The surface this antibody Fv covers is almost entirely helical, with exposed leucines set among charged and polar side chains. It belongs to a DUF1330 domain-containing protein from Alphaproteobacteria.

Target sequence: MSALFISRVTIKDQAKFQEYLRLSKELASKYGAKLLGSGNTPRALSGSHAPHQLAVVVSFPSMDELDRWHDSEDYQALIPLRQDASDQEITVYQMAN

Starting Fv: VH: EVQLVESGGGVVQPGGSLRLSCAVSGFSFSLRVMHWVRQAPGKGLDWVSLIFVPLGFSYYADSVKGRFTISRDSSKNSLYLQMNSLRTEDTALYYCAKHRYEKSGGGNWLRDIWGQGTMVTVSS VL: DIQMTQSPSSLSASVGDRVTITCRASQSIGKSLNWYQQKPGKAPKLLIYVASNFYSGVPSRFSGSGSGTDFTLTISSLQPEDFATYYCQQTHNLLQTFGPGTKVDIK

Backbone model:
Amino acid sequence: MSALFISRVTIKDQAKFQEYLRLSKELASKYGAKLLGSGNTPRALSGSHAPHQLAVVVSFPSMDELDRWHDSEDYQALIPLRQDASDQEITVYQMAN
Amino acid sequence: EVQLVESGGGVVQPGGSLRLSCAVSGFSFSLRVMHWVRQAPGKGLDWVSLIFVPLGFSYYADSVKGRFTISRDSSKNSLYLQMNSLRTEDTALYYCAKHRYEKSGGGNWLRDIWGQGTMVTVSS
Amino acid sequence: DIQMTQSPSSLSASVGDRVTITCRASQSIGKSLNWYQQKPGKAPKLLIYVASNFYSGVPSRFSGSGSGTDFTLTISSLQPEDFATYYCQQTHNLLQTFGPGTKVDIK
């Protein structure tokens, strides 16, 4: 019943991206979010996707908690910073458990 | 009903300083993300600054960066704009505001709330 | 910074006219575009958010459309209370830039 948040990131402004990470981590923790990992130097083994520089994988206790976080006033107000700092392609998944 | 009331405007010489206040009154209201927007007489709207209070995060328009400081006193439910090294081009009506966010759909945080503004005149 | 332009800068129209105002961003802002109405001596009022969504209490004669760089506010049948200045605002970036405004006057 947990949910995954996966973002493919291209950084446009390093300082703003670090600030976004700091602020968004503090906010997401209130909703039970856990960073599962991040990686750089992407390469495709199959298929195609838009170019990006790194990926971030986060879990939430449920899709409901993920939705409450994403739809919260505080997170929505950070989206302009996220967009100044980076281009992100974000996909969420309901875990099968 | 939530209201935003600005104060602290006035007439000041170039190089002077003023501190604007924005008091929140009414029902329960989050001041976590607030803005200052200004409008010179007969001119358009000019975004000045925002603040995310709990984390000390603030951003400024290039035209005021280094001269203006936005801050909040959560104990007094108030927002401030400290304006230093004022210039004649800073002459404007200054609004505090809580803007609509990007999320689609409804809710209390979809409210777009502006004060009536406080006038700042910078002239010799 | 994202530069916003509006066209026309002013227009004259009669009650009942269809009015179209355009807003252009210097780079893609997706649908992160608001429209405000402002009357002299008053604070701006939000009309449209996220390019096309009505704010609470906005008459249905107002509509917004567009995405990317080009956006339109349309008033299908102009009313006496609609004579005002209209501003677009991008909210894609931290520096939430307003357009220069379009003044709608009585003909």
């Amino acid at each position: 019943m947990s949910a995954l948040f996966i973002s493919r990131v291209t950084i446009k402004d390093q300082a703003k991206f670090q600030e976004y990470l700091r602020l968004s981590k503090e906010l997401a923790s209130k909703y039970g979010a856990k960073l599962l990992g991040s990686g750089n130097t992407p390469r495709a083994l199959s298929g195609s996707h838009a170019p990006h520089q790194l990926a971030v994988v986060v879990s939430f206790p449920s899709m409901d908690e993920l939705d409450r976080w994403h739809d919260s006033e505080d997170y929505q107000a950070l989206i302009p910073l996220r967009q100044d700092a980076s281009d992100q392609e974000i996909t969420v998944y309901q875990m099968a458990n | 009903e939530v209201q935003l009331v600005e104060s602290g405007g006035g007439v000041v010489q170039p190089g002077g300083s003023l501190r604007l206040s924005c008091a929140v009154s009414g029902f329960s209201f989050s001041l976590r993300v607030m803005h200052w927007v200004r409008q010179a007489p007969g001119k358009g709207l000019d975004w000045v600054s925002l603040i995310f209070v709990p984390l000390g995060f603030s951003y400024y328009a290039d035209s005021v960066k280094g001269r203006f400081t936005i801050s909040r006193d959560s104990s007094k439910n108030s927002l401030y704009l400290q304006m230093n090294s004022l210039r004649t081009e800073d002459t404007a009506l200054y609004y505090c505001a809580k803007h609509r966010y990007e999320k689609s759909g409804g809710g209390n945080w979809l409210r777009d709330i502006w004060g009536q503004g406080t006038m700042v005149t910078v002239s010799s | 910074d994202i530069q916003m332009t509006q066209s026309p800068s002013s227009l004259s129209a009669s009650v009942g006219d269809r009015v179209t105002i355009t807003c252009r961003a210097s780079q893609s802002i997706g649908k992160s575009l608001n429209w405000y109405q402002q009357k002299p001596g008053k604070a701006p009022k939000l009309l449209i958010y996220v390019a096309s969504n009505f704010y609470s209490g906005v008459p249905s004669r107002f509509s917004g459309s567009g995405s990317g760089t080009d956006f339109t506010l349309t008033i299908s049948s102009l009313q006496p209370e609609d004579f005002a200045t209209y501003y677009c605002q991008q909210t894609h970036n931290l520096l939430q830039t307003f357009g220069p405004g379009t003044k709608v006057d009585i003909k």

Numbering runs sequentially along each chain, not by an antibody scheme. Binder residues are marked heavy or light, and unmarked residues are the target's. All structures and outcomes here are predictions, untested by experiment.

Heavy CDR2 lies against L23, A77, L78 and L81, while heavy R32 and heavy K98 form salt bridges with D74 and E73, respectively. Light CDR3 covers the stretch from P80 to D84. Each design mutates the template, meaning the best sequence so far.

## Design 1

Heavy F57→V + light L94→I alters a ring resting on E19, L23 and L81 and a leucine against P80, L81 and D84. Predicted stability is about unchanged, and the template stays. Isoleucine preserves the leucine's contacts, but valine reaches only L23. Heavy Y59 trades K16 packing for a hydrogen bond to E19, perhaps compensating.

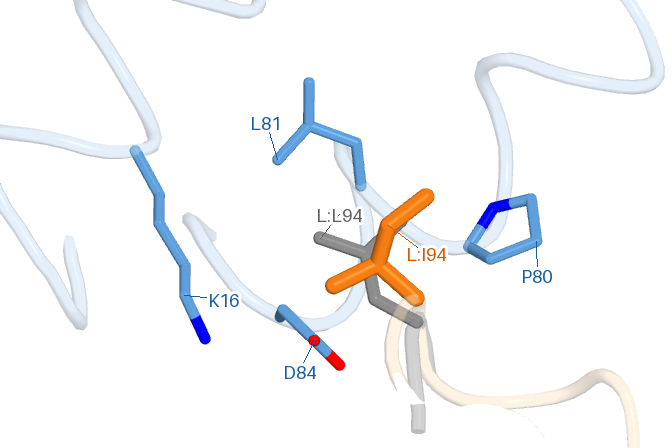
Light L94→I near K16, P80, L81 and D84, with the old side chain gray, the new one orange and target residues blue. Throughout, dashed lines are the polar contacts of just the one model drawn; the text counts only contacts that most of the models share.

## Design 2

In light T91→P + light H92→N, the threonine grazes P80, while the histidine packs against Q83 and makes side-chain and backbone hydrogen bonds there. The pair is predicted to destabilize the complex. No reliable pose emerges, but proline may distort the loop, or asparagine may cover Q83 poorly.

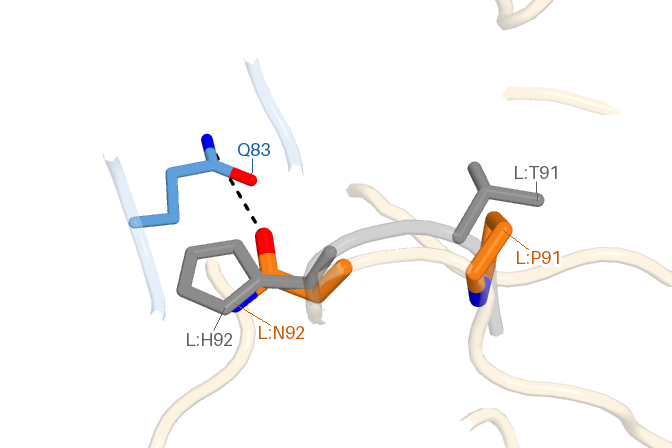
Light T91→P + light H92→N beside Q83.

## Design 3

Heavy Y101→G + light N93→D replaces a ring lying on Q76 and A77 and an amide hydrogen-bonded to D84. The prediction is a less stable complex, with uncertain geometry. Lost ring packing and repulsion between the new aspartate and D84 are both plausible causes.

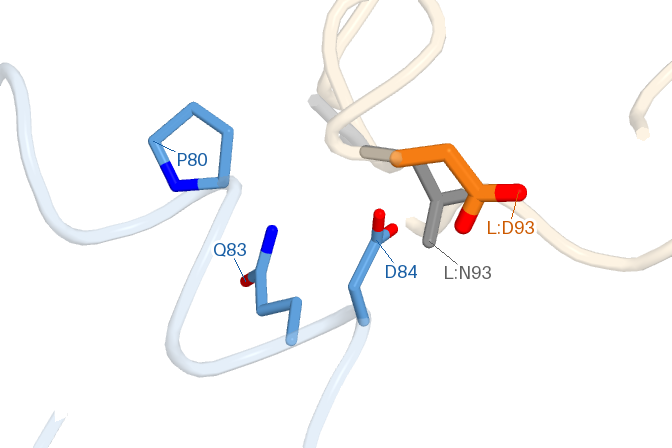
Light N93→D overlaid on the template's pose, with P80, Q83 and D84.

## Design 4

Heavy Y101→H + heavy K103→Q changes the same tyrosine and a lysine that leans on D71. This is predicted to destabilize the complex. The new contacts are unresolved, though a smaller ring and less positive charge near an acidic patch could each contribute.

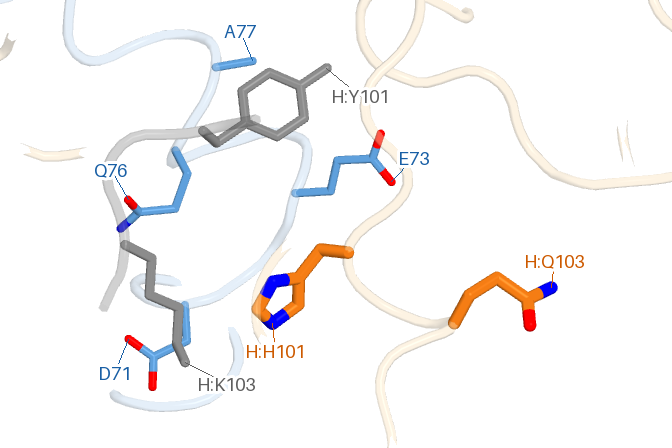
Heavy Y101→H + heavy K103→Q on the template's pose, with D71, E73, Q76 and A77.

## Design 5

Two tyrosines change in heavy Y59→F + heavy Y101→N, the first touching K16 and the second Q76 and A77. Destabilization is predicted, without a dependable pose. Three setbacks now share the loss of heavy Y101, suggesting that its ring helps, although it never changes alone.

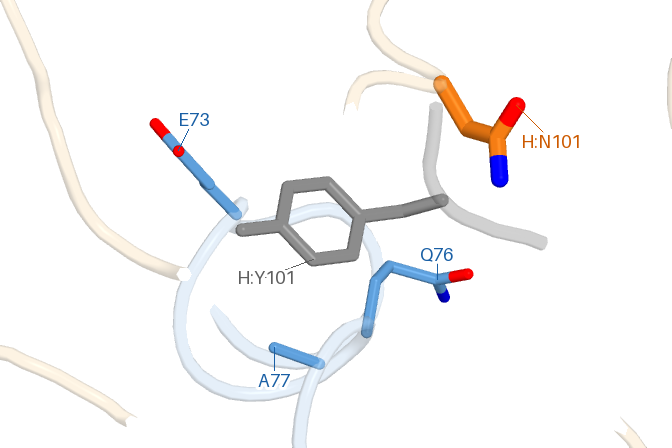
Heavy Y101→N on the template's pose, near E73, Q76 and A77.

## Design 6

Heavy F52→L + light T91→V replaces a ring against A77 and L78 and the threonine skimming P80. The pair is predicted to stabilize the complex and becomes the template. Leucine keeps A77 but loses L78, valine still only skims P80, and heavy L55 leaves E26. These contacts do not explain the gain.

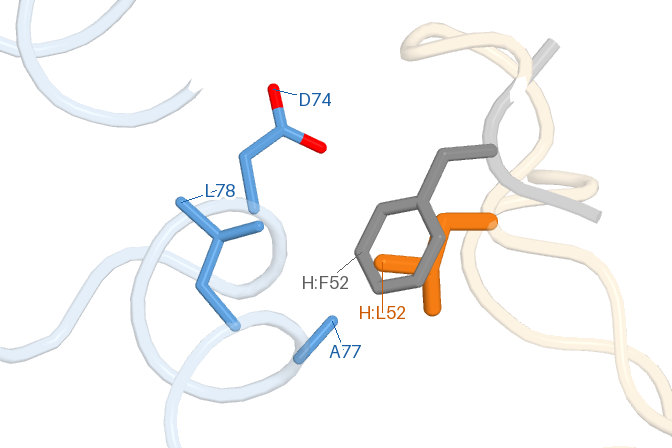
Heavy F52→L with D74, A77 and L78.

## Design 7

In heavy R32→H + heavy P54→E, the arginine lies against E73 and salt-bridges D74, which the proline only brushes. The mutations are predicted to destabilize the complex. With no trustworthy pose, one inference is that histidine, shorter and mostly neutral, cannot replace the salt bridge.

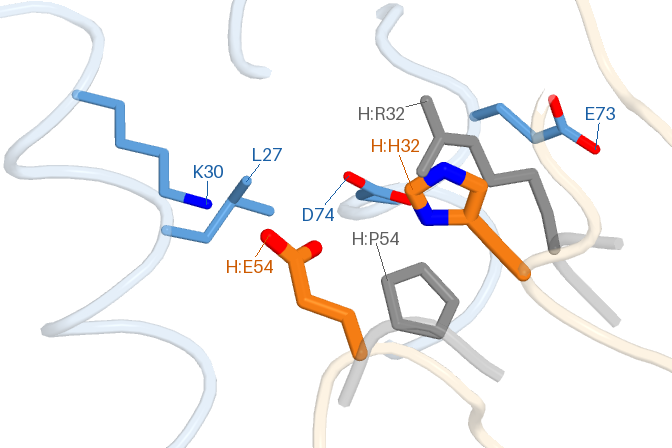
Heavy R32→H + heavy P54→E on the template's pose, with L27, K30, E73 and D74.

## Design 8

Heavy P54→E + light L94→A changes that proline near D74 and the leucine nestled against P80, L81 and D84. A less stable complex is predicted, and its arrangement is unclear. Alanine is probably too small to cover the hydrophobic patch.

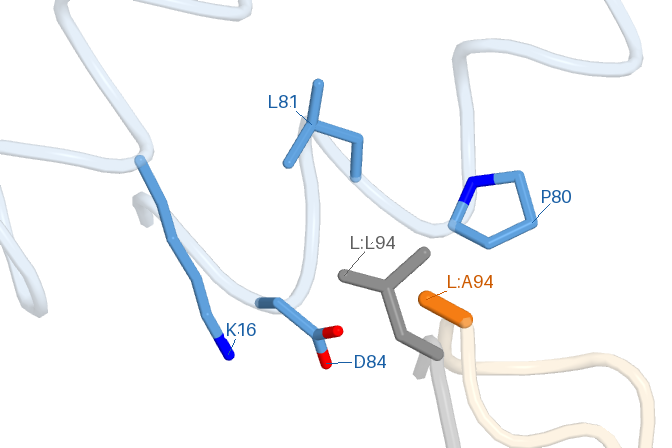
Light L94→A with K16, P80, L81 and D84.

## Design 9

Heavy R32→M + heavy L52→I exchanges the arginine paired with D74 and the leucine on A77. This is predicted to destabilize the complex greatly. The new side chains cannot be placed reliably, but methionine has no charge to offer D74, and isoleucine's branching may add a cost.

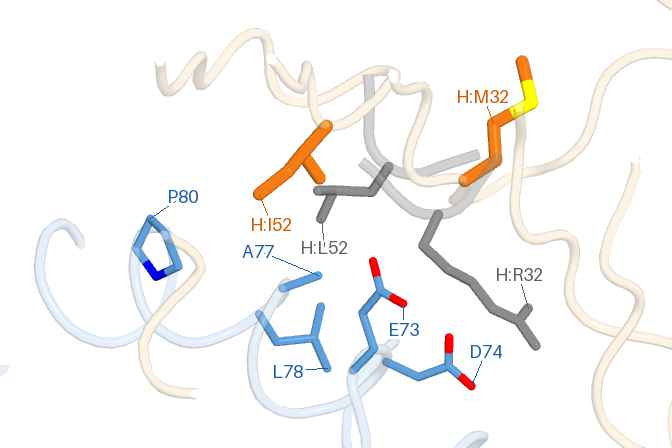
Heavy R32→M + heavy L52→I among E73, D74, A77, L78 and P80.

## Design 10

Heavy L52→Y + heavy Y101→L alters residues that touch A77 and Q76, respectively, in this template. Strong destabilization is predicted, leaving no clear pose. Tyrosine may crowd the A77 site, while leucine may substitute poorly for a flat ring over Q76.

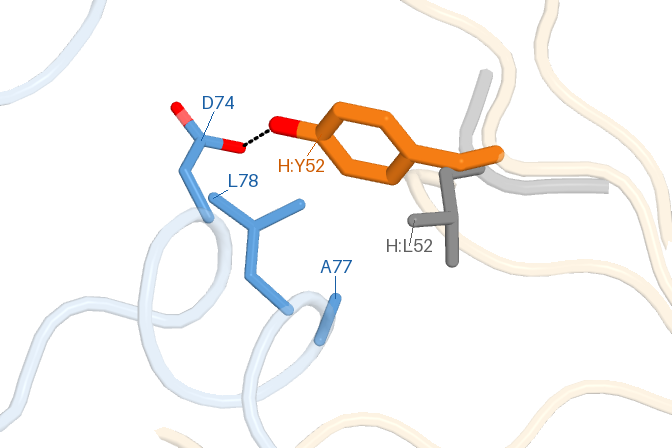
Heavy L52→Y beside D74, A77 and L78.

## Design 11

Heavy V53→A + heavy P54→E replaces a valine with no lasting target contact and the proline brushing D74. The pair is predicted to stabilize the complex greatly and joins the template. Alanine makes no steady contact, and glutamate only grazes E26, K30 and D74, so the benefit may lie in loop shape or attraction to K30. The same glutamate appears in designs 7 and 8, so its accompanying mutation evidently matters.

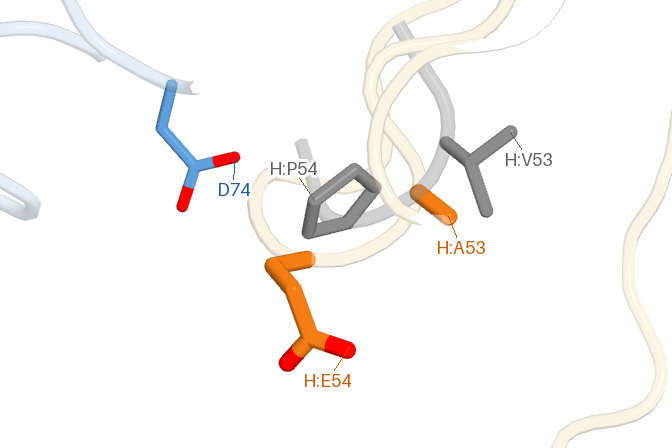
Heavy V53→A + heavy P54→E near D74.

## Design 12

Heavy R32→V + heavy R100→M removes two arginines, the first engaging E73 and D74, the second lacking a steady partner. The result is predicted to be far less stable, with contacts undetermined. Every replacement of heavy R32 accompanies a setback, which points toward its salt bridge without isolating it.

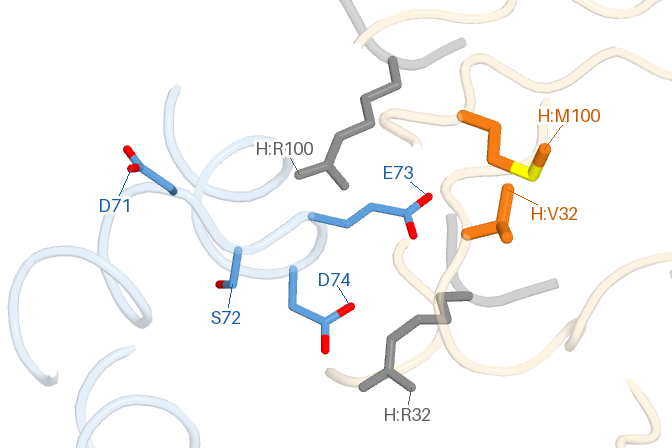
Heavy R32→V + heavy R100→M on the template's pose, with D71, S72, E73 and D74.

## Design 13

Heavy F57→Q + heavy G105→Y changes the ring on E19, L23 and L81 and a glycine just reaching D71. It is predicted to destabilize the complex sharply. Glutamine keeps L23 and hydrogen-bonds to R22, while tyrosine finds no steady partner. Heavy E54 and heavy L55 gain packing, but heavy L52 leaves A77 and L78, and light H92 loses its backbone bond to Q83. The Fv seems to shift unfavorably.

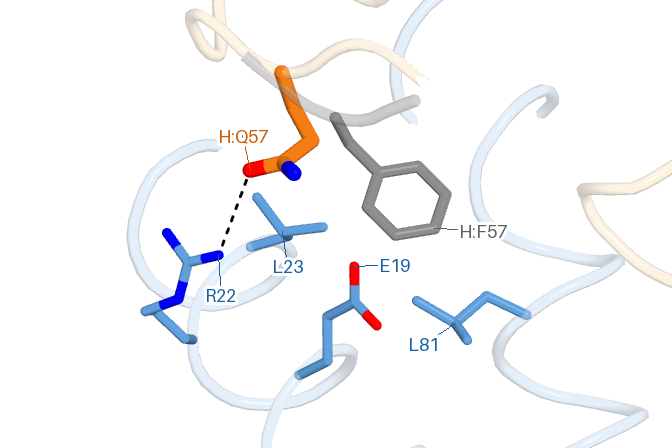
Heavy F57→Q with E19, R22, L23 and L81.

## Design 14

In heavy Y59→R + light L94→D, the tyrosine hydrogen-bonds to K16 and the leucine covers P80, L81 and D84. A large destabilization is predicted. No pose is dependable, but both mutations could bring like charges together: arginine near K16, and aspartate near D84.

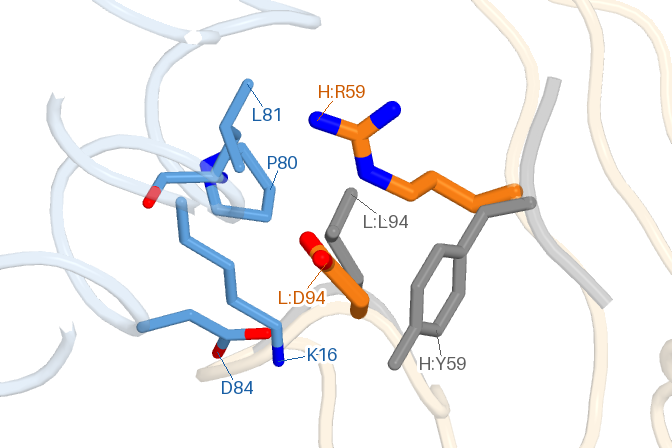
Heavy Y59→R + light L94→D on the template's pose, with K16, P80, L81 and D84.

## Design 15

Heavy S104→N + light H92→K replaces hydrogen-bond partners of D71 and Q83, respectively. Together they are predicted to destabilize the complex severely, and the geometry is unresolved. Asparagine may not fit where serine does, and flexible lysine may pack against Q83 less well than a ring.

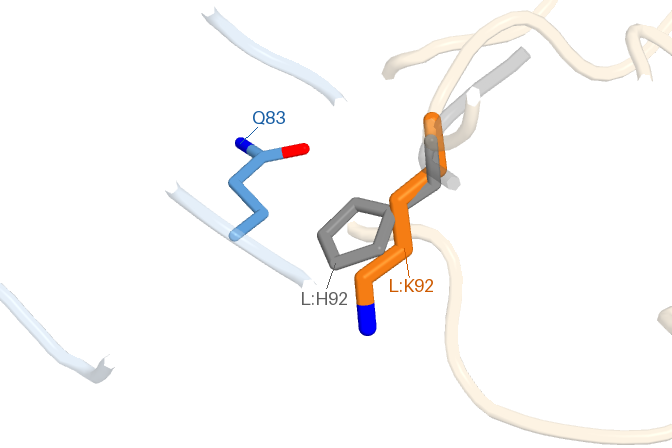
Light H92→K beside Q83.

## Design 16

Heavy R100→F + light H92→Y changes an arginine without steady target contact and the histidine on Q83. Predicted stability holds about level, so the template stays. Phenylalanine also lacks a steady partner. Tyrosine keeps the packing and backbone bond to Q83, suggesting that the lost side-chain hydrogen bond is dispensable.

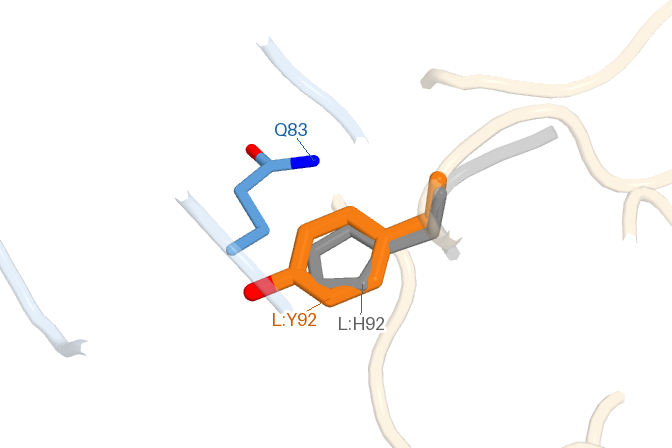
Light H92→Y beside Q83.

## Design 17

Heavy L52→V + heavy N108→L alters the leucine, now on A77 and L78, and an asparagine with no persistent contact. The complex is predicted to be about as stable, and neither mutation is kept. Valine packs against D74 instead, the new leucine stays unengaged, and heavy K103 gains a salt bridge to D71 that may offset the lost packing.

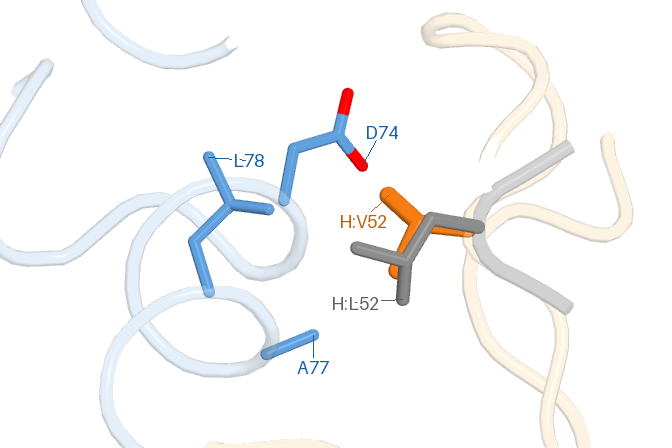
Heavy L52→V with D74, A77 and L78.

## Design 18

Heavy F57→Y + heavy G106→P changes the ring spanning E19, L23 and L81 and a glycine grazing D71. This is predicted to destabilize the complex greatly. Tyrosine loses L81 and proline has no steady contact, although heavy L55 gains E26 and L27, and heavy K103 gains D71. The hydroxyl may suit the leucine patch poorly, or proline may strain heavy CDR3.

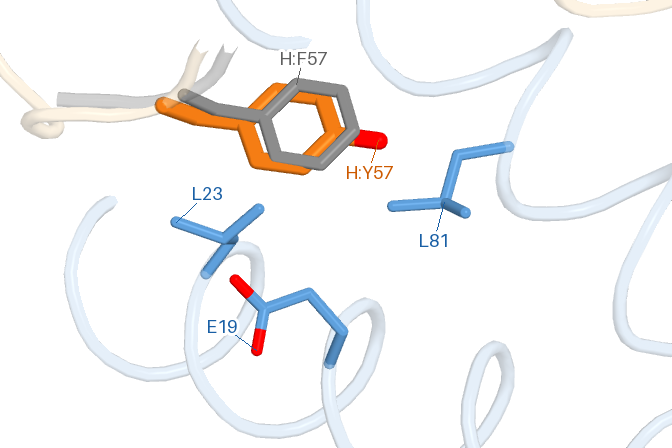
Heavy F57→Y with E19, L23 and L81.

## What the target wants

Design 11 is the best overall, carrying heavy F52→L + heavy V53→A + heavy P54→E + light T91→V. Its complex is confidently modelled and predicted to be far more stable than the starting one.

Final Fv: VH: EVQLVESGGGVVQPGGSLRLSCAVSGFSFSLRVMHWVRQAPGKGLDWVSLILAELGFSYYADSVKGRFTISRDSSKNSLYLQMNSLRTEDTALYYCAKHRYEKSGGGNWLRDIWGQGTMVTVSS VL: DIQMTQSPSSLSASVGDRVTITCRASQSIGKSLNWYQQKPGKAPKLLIYVASNFYSGVPSRFSGSGSGTDFTLTISSLQPEDFATYYCQQVHNLLQTFGPGTKVDIK

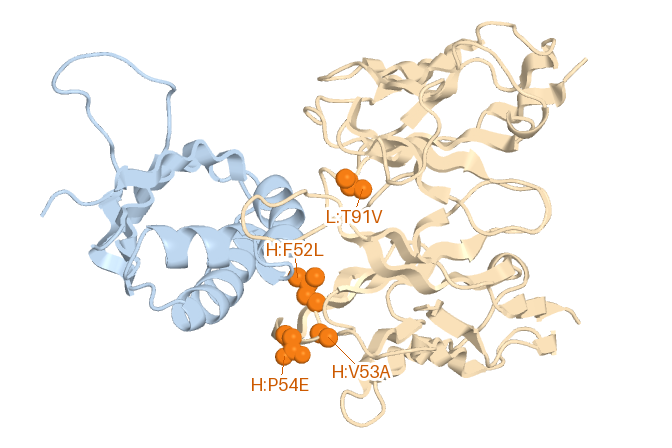
The whole final complex, with the target pale blue, the binder pale orange and side chains that differ from the start as orange spheres.

Because mutations always come in pairs, preferences at single positions remain inferences. The predictions favor hydrophobic side chains over the target's leucines: a medium aliphatic residue at heavy 52 and leucine at heavy 55 near L78, phenylalanine at heavy 57 across L23 and L81, and leucine or isoleucine at light 94. Valine at heavy 57 appears tolerated in the starting Fv. Alanine with glutamate at heavy 53 and 54 brings the largest predicted gain despite little direct contact.

Around this center, the predictions favor positive charge facing D74 and E73, supplied by heavy R32 and the unvaried heavy K98. Heavy Y59, heavy S104 and light N93 provide hydrogen bonds to K16, D71 and D84, and a histidine or tyrosine ring at light 92 suits Q83. Heavy Y101 seems worth keeping, though it is not among the final contacts.

The predictions argue against neutralizing heavy R32, putting polar groups at heavy 57, shrinking light L94 or placing acids beside D84. Replacing the glycines at heavy 105 and 106 also calls for caution.